Researcher: The target is a bacterial MmcQ/YjbR family DNA-binding protein: MPRRIPQTLTTVRRLALALPGVEEGPCYGTPGFRVRGKFLARLWEDGETLVVKCGDDERDFRMQADPTTFFTTAHYRGYPTVLVRLTRVRAADLRDILEQAWRRSAPKRLIAEYENRGAGTKRRA

The starting design is a 63-residue minibinder: QNLEELTAFELELLMIMLEDKDENGELSDDEKKFYKKAKKYDKKFRPVEKKQWEKKNGIGINQ

Modelled complex:
């Protein structure tokens, strides 16, 4: 549990760049993250809101479970995204949503390699 | 479908949607053609945006 500093861009960088194939760069004027060129997440201009790639079912679930942290706006409605208030999100939830976004966007071969690194060792260890 | 008329925000949302549809196999044939054009435009747009972003933020430049 992080001490008083809410989740920030530093937290997002650490979690996102740990995922295979993720690179940081500008995304329409703010820091953003892409996996093999495809959108993963970007920071809003307020520095406290993260836009994350997200399917409809996952977005609806997160918004229902924690609407003060996960939300959308009229401008983003109809797009596969969810907005995350970094000042409210728990680190474990931020890690999970970034991983799920990565799984939605990453090439299937890259995902399989990632899972073999963890799950394959269990079977063959 | 005039890509040059889109704001940066509109282009972002368009690319997010097209990329997601591509991953789910949901692009029609016409949308696939448009997606190819949009990707080409986005790549041209992004180098200009990156240059401006790096100047503004003083971050180490890739050269």
């Amino acid at each position: 549990m992080p001490r008083r500093i809410p989740q920030t861009l530093t937290t997002v960088r650490r979690l996102a760049l740990a995922l295979p194939g993720v690179e940081e760069g500008p995304c329409y004027g703010t820091p953003g993250f892409r996996v093999r060129g495809k959108f993963l997440a970007r920071l809003w201009e307020d520095g406290e809101t993260l836009v994350v790639k997200c399917g409809d079912d996952e977005r609806d679930f997160r918004m229902q479970a924690d609407p003060t942290t996960f939300f959308t706006t009229a401008h983003y409605r109809g797009y596969p995204t969810v907005l995350v208030r970094l000042t409210r999100v728990r680190a474990a939830d931020l890690r999970d949503i970034l991983e799920q976004a990565w799984r939605r966007s990453a090439p299937k071969r890259l995902i399989a390699e990632y899972e073999n690194r963890g799950a394959g060792t269990k079977r063959r260890a | 479908q005039n890509l040059e008329e889109l704001t940066a925000f509109e282009l972002e949302l368009l690319m997010i949607m097209l990329e997601d549809k591509d991953e789910n196999g949901e692009l029609s044939d016409d949308e696939k053609k448009f997606y190819k054009k949009a990707k080409k435009y986005d790549k041209k747009f992004r180098p200009v945006e990156k240059k401006q972003w790096e100047k503004k933020n003083g971050i180490g430049i890739n050269q």

How does it sit?

Modeller: Every structure and outcome here is a computed prediction, with no binding measurements behind it. The binder's first helix lays A8, L11 and E12 against target Y28, while F9, L13, I16 and M17 cover a largely aromatic patch including target F39, H75, Y76 and Y79. Further along, its acidic residues meet target R34, K38 and R104. The second helix lies over the region around target P26 and Y28.

Researcher: The first trial combines D42→I and F45→M in the second helix. D42 hydrogen-bonds to target Y28, and F45 rests against it.

Modeller: The pair is predicted to be neutral. Neither new side chain holds a steady contact, suggesting that the old ones are dispensable. The starting design remains the parent, the best so far on which substitutions are made.

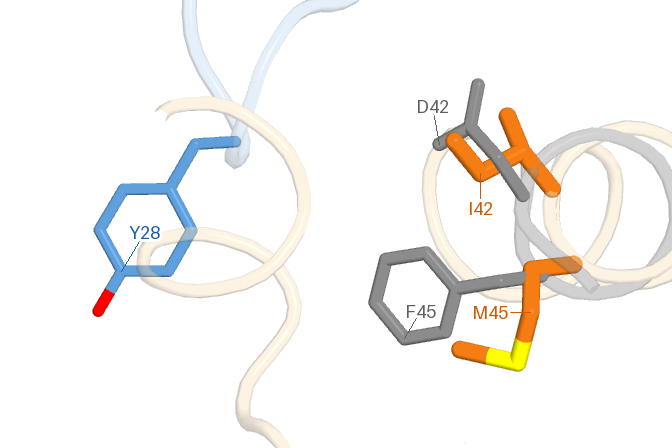
D42→I and F45→M beside target Y28, with old side chains gray, new ones orange and target residues blue. Here and below, any dashes link polar atoms that lie close in one sampled model; only those that persist from model to model count as bonds in the text.

Researcher: What about A8→G with N24→Y, in the first helix? A8 sits against target Y28, and N24 grazes target R104.

Modeller: The design ranks about level with the parent. The tyrosine lies against target R104 and hydrogen-bonds to it, while glycine hardly reaches target Y28. A gain and a loss may cancel, or neither may matter.

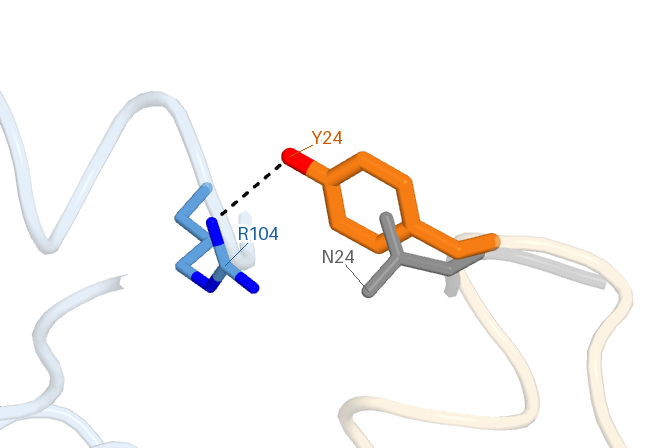
N24→Y beside target R104.

Researcher: And I61→P, at a binder loop position with no lasting target contact?

Modeller: This is expected to enhance affinity, and it joins the parent. Proline makes no lasting contact either, so the contacts don't explain the gain. Its ring may restrict the loop's motion.

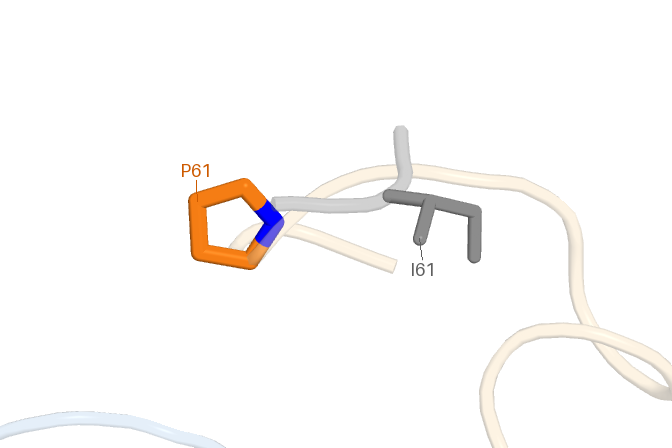
I61→P, with the old binder overlaid on the new pose.

Researcher: Next is W53→V. This second-helix tryptophan leans on target P26.

Modeller: Predicted affinity is essentially unchanged. Valine loses that contact and others loosen, but binder E12 gains a hydrogen bond to target Y76 and binder L13 reaches target H75, which may compensate. The parent keeps W53.

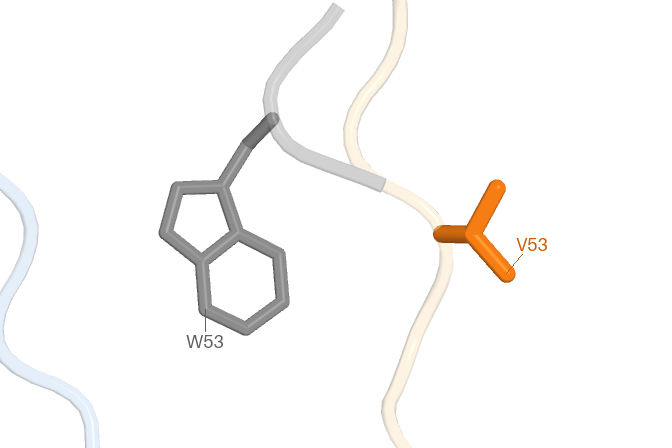
W53→V, with the old binder superimposed on the new pose.

Researcher: How about D42→R with E49→D? D42 brushes target Y28, while E49 touches target P26 and hydrogen-bonds to the backbone of target Y28 and G29.

Modeller: That design is predicted to bind worse. The shorter aspartate loses its hold on the target, and the new arginine lies near the similarly positive target R34. Lost reach, repulsion or both could be responsible.

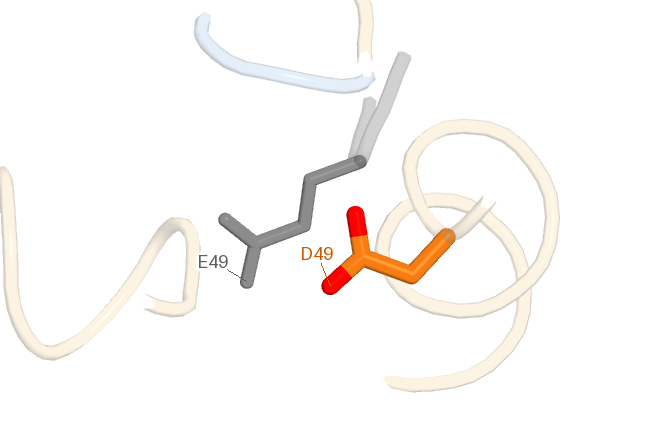
E49→D, with the old binder laid over the new pose.

Researcher: What does F9→D do? The ring lies against target H75 and Y76.

Modeller: It is predicted to be neutral, so F9 stays. Aspartate retains the contact with target H75, which binder L13 now also touches. The ring appears not to be essential in this parent.

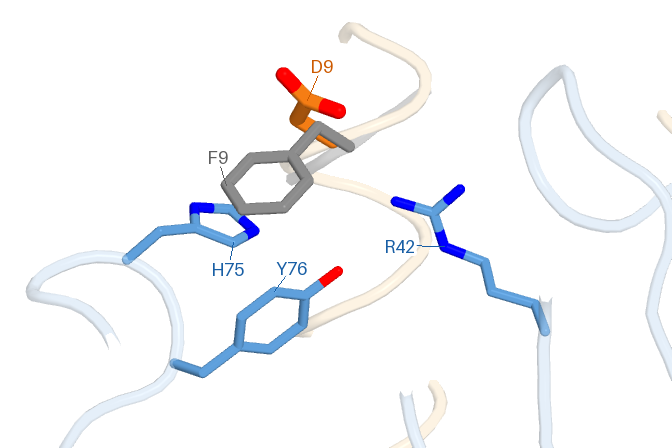
F9→D near target R42, H75 and Y76.

Researcher: And E12→S? The glutamate contacts target Y28 and forms a salt bridge with target R42.

Modeller: The ranking hardly moves, and the parent stands. Serine touches only target Y28. Perhaps the salt bridge barely repays the cost of drawing a charged group out of water.

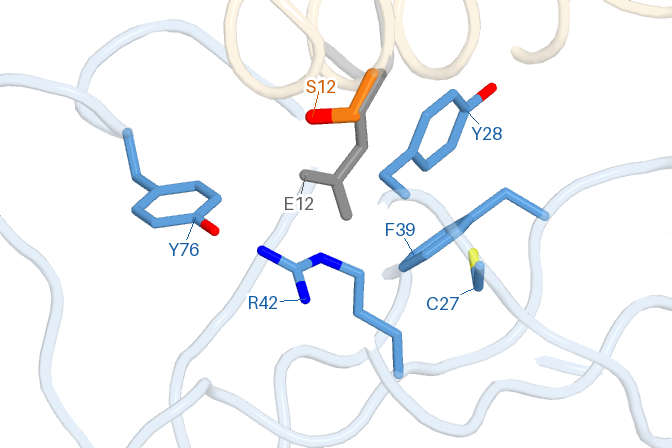
E12→S among target Y28, R42 and Y76.

Researcher: What if E12→M replaces that same glutamate beside target Y28 and R42?

Modeller: This is expected to be a stronger binder and becomes the parent. Methionine fits against target Y28 and R42 and also reaches target Y76. A long, flexible, nonpolar side chain probably suits these aromatic surroundings better than a charged or short one.

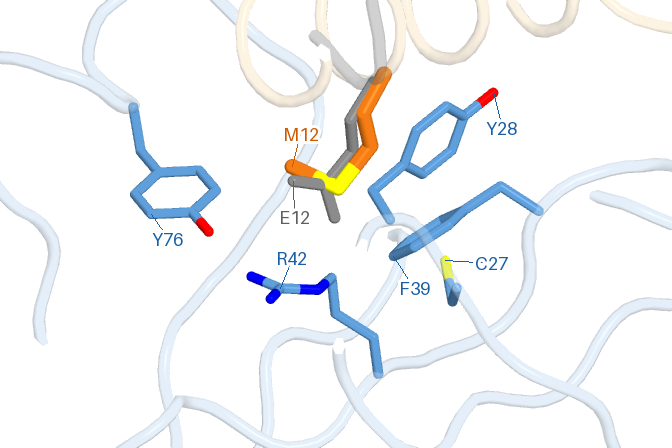
E12→M among target Y28, R42 and Y76.

Researcher: Then N62→G, in the binder's loop, where the asparagine has no stable target contact?

Modeller: No change in affinity is expected, and it isn't carried forward. Glycine has no stable contact either, so this side chain seems to matter little.

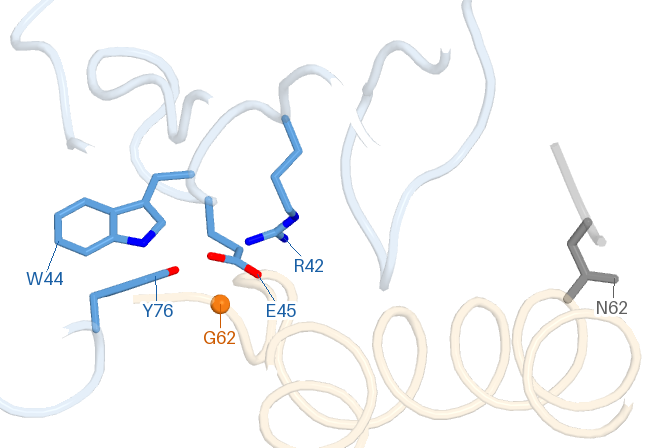
N62→G, with the old binder overlaid on the new pose, near target R42, W44, E45 and Y76.

Researcher: The next trial pairs A8→S with M15→E in the first helix. A8 rests on target Y28, which M15 only skims.

Modeller: Together they are expected to reduce affinity greatly. Serine still touches target Y28, and glutamate even hydrogen-bonds to it. Partly burying polar groups beside the ring may cost more than that bond returns, though neither substitution can be singled out.

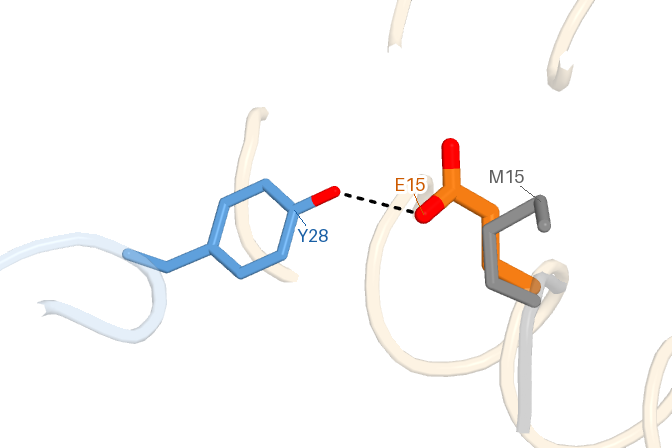
M15→E beside target Y28.

Researcher: What about E19→F? This first-helix glutamate lies along target K38 and hydrogen-bonds to the backbone of target F39.

Modeller: It ranks far worse. Phenylalanine touches target K38 and S105, but its ring cannot make the backbone hydrogen bond. Binder D22 and E23 also lose contacts with target K38, so E19 plausibly anchors this acidic stretch.

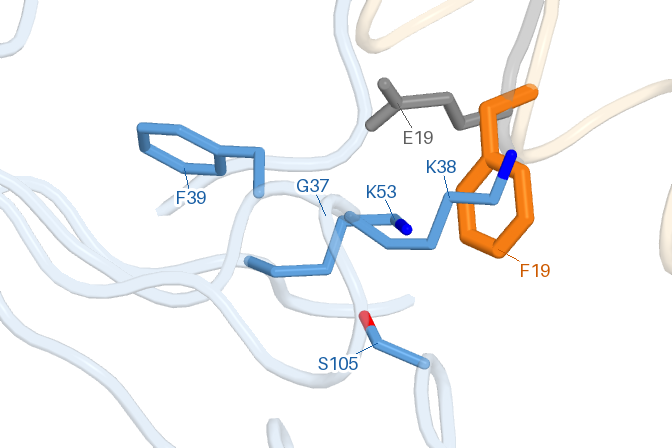
E19→F near target K38, F39 and S105.

Researcher: And F9→Y, adding a hydroxyl to the ring that meets target H75 and Y76?

Modeller: That is predicted to be deleterious. Tyrosine keeps those partners, while binder I16 loses touch with target K53. Since the smaller aspartate is tolerated in an earlier parent, the added bulk may be nudging the helix.

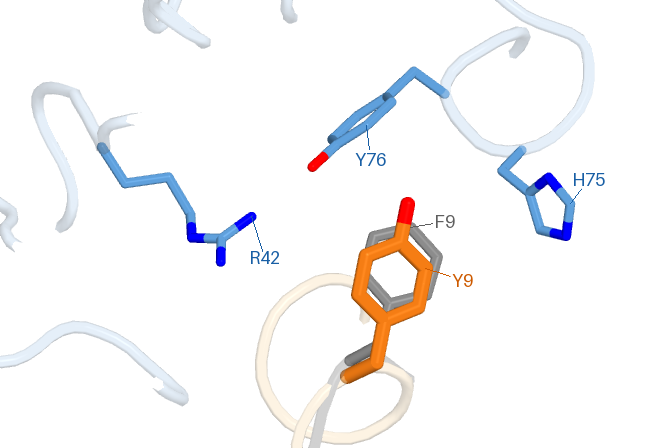
F9→Y near target R42, H75 and Y76.

Researcher: How does M12→S with R46→Q fare? M12 contacts target Y28, R42 and Y76. R46, in the second helix, sits against the like-charged target R34 and hydrogen-bonds to the backbone of target G37.

Modeller: The result is expected to be a weaker binder. Serine keeps only target Y28, and glutamine scarcely reaches target P26 and R34. Losing methionine's packing is a likely cause, given the earlier trials there, but glutamine may contribute.

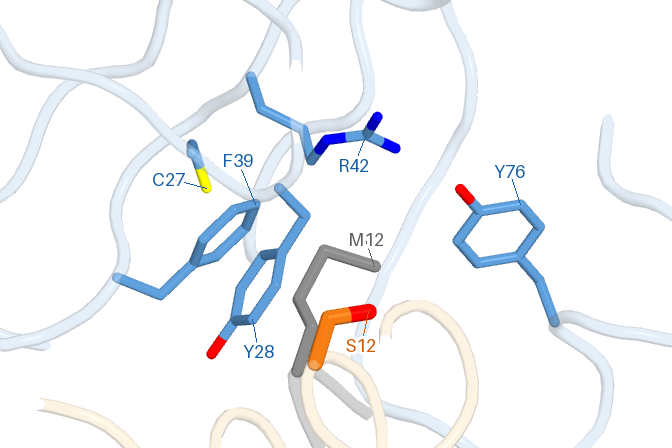
M12→S among target Y28, R42 and Y76.

Researcher: What about W53→F? In this parent the tryptophan covers target P26 and G29.

Modeller: It is predicted to bind about as well, leaving the parent unchanged. The smaller ring has no persistent contact. As with valine, this suggests that tryptophan's contacts add little here.

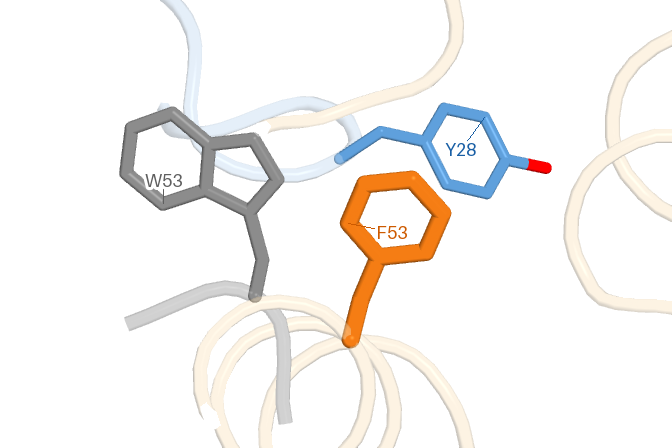
W53→F, with the old binder overlaid on the new pose, near target Y28.

Researcher: And L11→Y, where leucine leans against target Y28?

Modeller: The design ranks worse. Tyrosine meets the same residue, so the contacts offer no clear explanation. A larger, stiffer side chain may fit less comfortably.

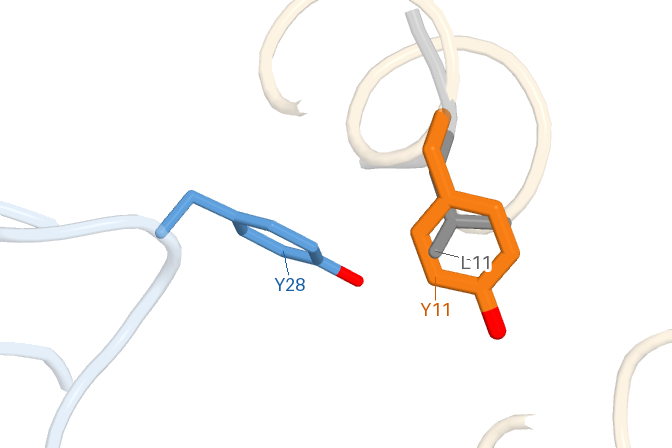
L11→Y beside target Y28.

Researcher: Next come N24→L and R46→Y. N24 just reaches target R104, while R46 still lies against target R34 and bonds to the backbone of target G37.

Modeller: The pair is predicted to be beneficial, and both enter the parent. Leucine only grazes target R104, while tyrosine settles against target P26 and R34. Binder D42 gains a salt bridge to target R34, and binder K50 to target E23, although binder I16 and E49 lose some contact. Removing a positive charge beside target R34 may help, but neither substitution is tested alone.

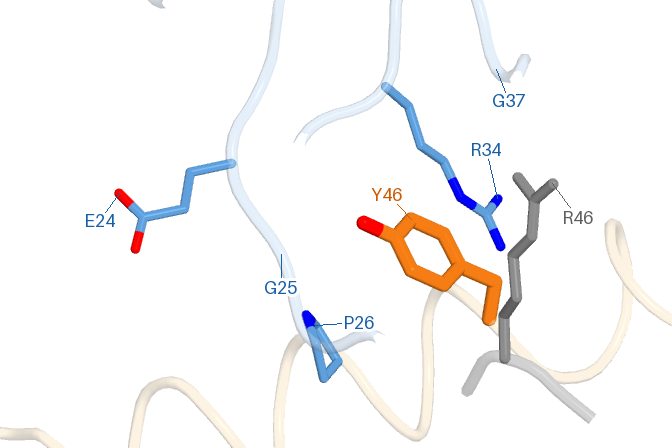
R46→Y near target P26, R34 and G37.

Researcher: How does E19→F behave in this parent? The glutamate still meets target K38 and the backbone of target F39.

Modeller: It is expected to reduce affinity. The ring again touches target K38 and S105, and binder E23 loses its salt bridge to target K38. Extra packing by binder M12 and I16 apparently cannot replace the polar contacts.

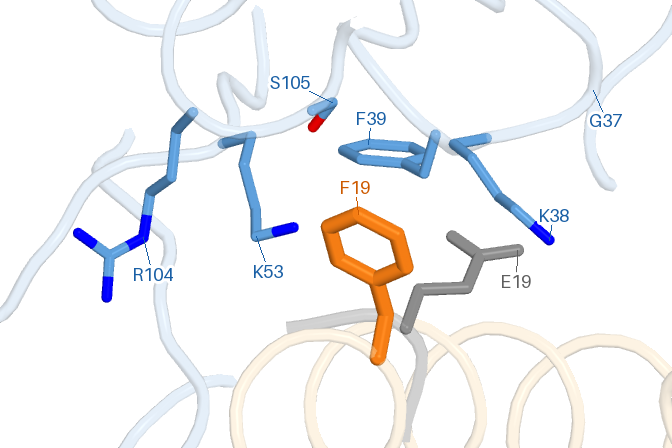
E19→F among target K38, F39, R104 and S105.

Researcher: And E19→F together with G60→L? E19 has those same partners, and G60, in the loop, has no regular target contact.

Modeller: This too is predicted to bind worse. Leucine finds no steady partner, and phenylalanine sits as before. The missing backbone hydrogen bond and negative charge remain the likely reasons.

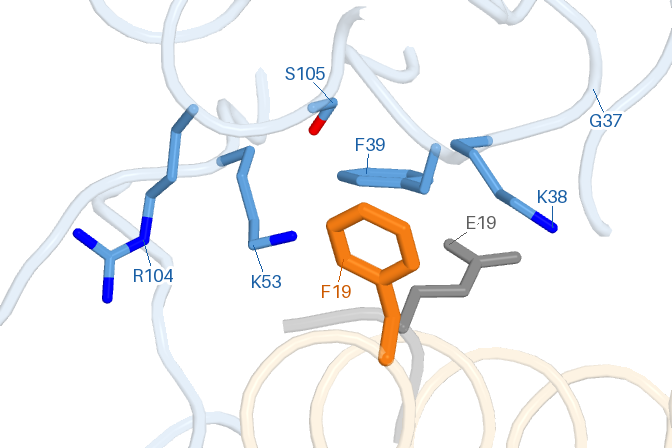
E19→F beside target K38, F39, K53 and S105.

Researcher: Which design is best overall?

Modeller: The one carrying E12→M, N24→L, R46→Y and I61→P, which ranks far better than the start and has a confidently predicted interface: QNLEELTAFELMLLMIMLEDKDELGELSDDEKKFYKKAKKYDKKFYPVEKKQWEKKNGIGPNQ

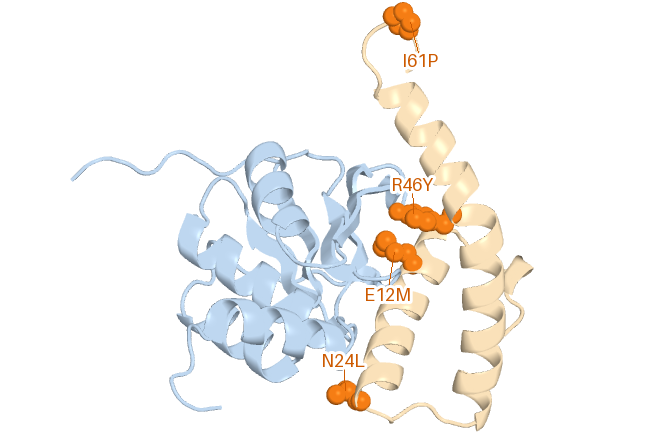
The final complex, with the target pale blue, the binder pale orange and side chains changed from the start as orange spheres.

Researcher: So what does this target want from a binder?

Modeller: The predictions favor a nonpolar helix face, built from binder F9, M12, L13, I16 and M17, over the target's aromatic patch. Methionine at 12 has direct support, while L13, I16 and M17 are supported only by their contacts. Beside this face, they favor glutamate at 19 for the backbone of target F39, with acidic binder D20, D22 and E23 facing target K38, K53 and R104.

On the second helix, the favored arrangement has aromatic Y46 and acidic D42 by target R34, with E49, K50 and the apparently more tolerant W53 around target P26. Y46 shares its credit with L24. Proline at binder position 61 is favored without a steady contact.

The predictions argue against phenylalanine at binder position 19, tyrosine at 9 or 11, serine at 8 combined with glutamate at 15, and arginine at 42 combined with a shortened acid at 49.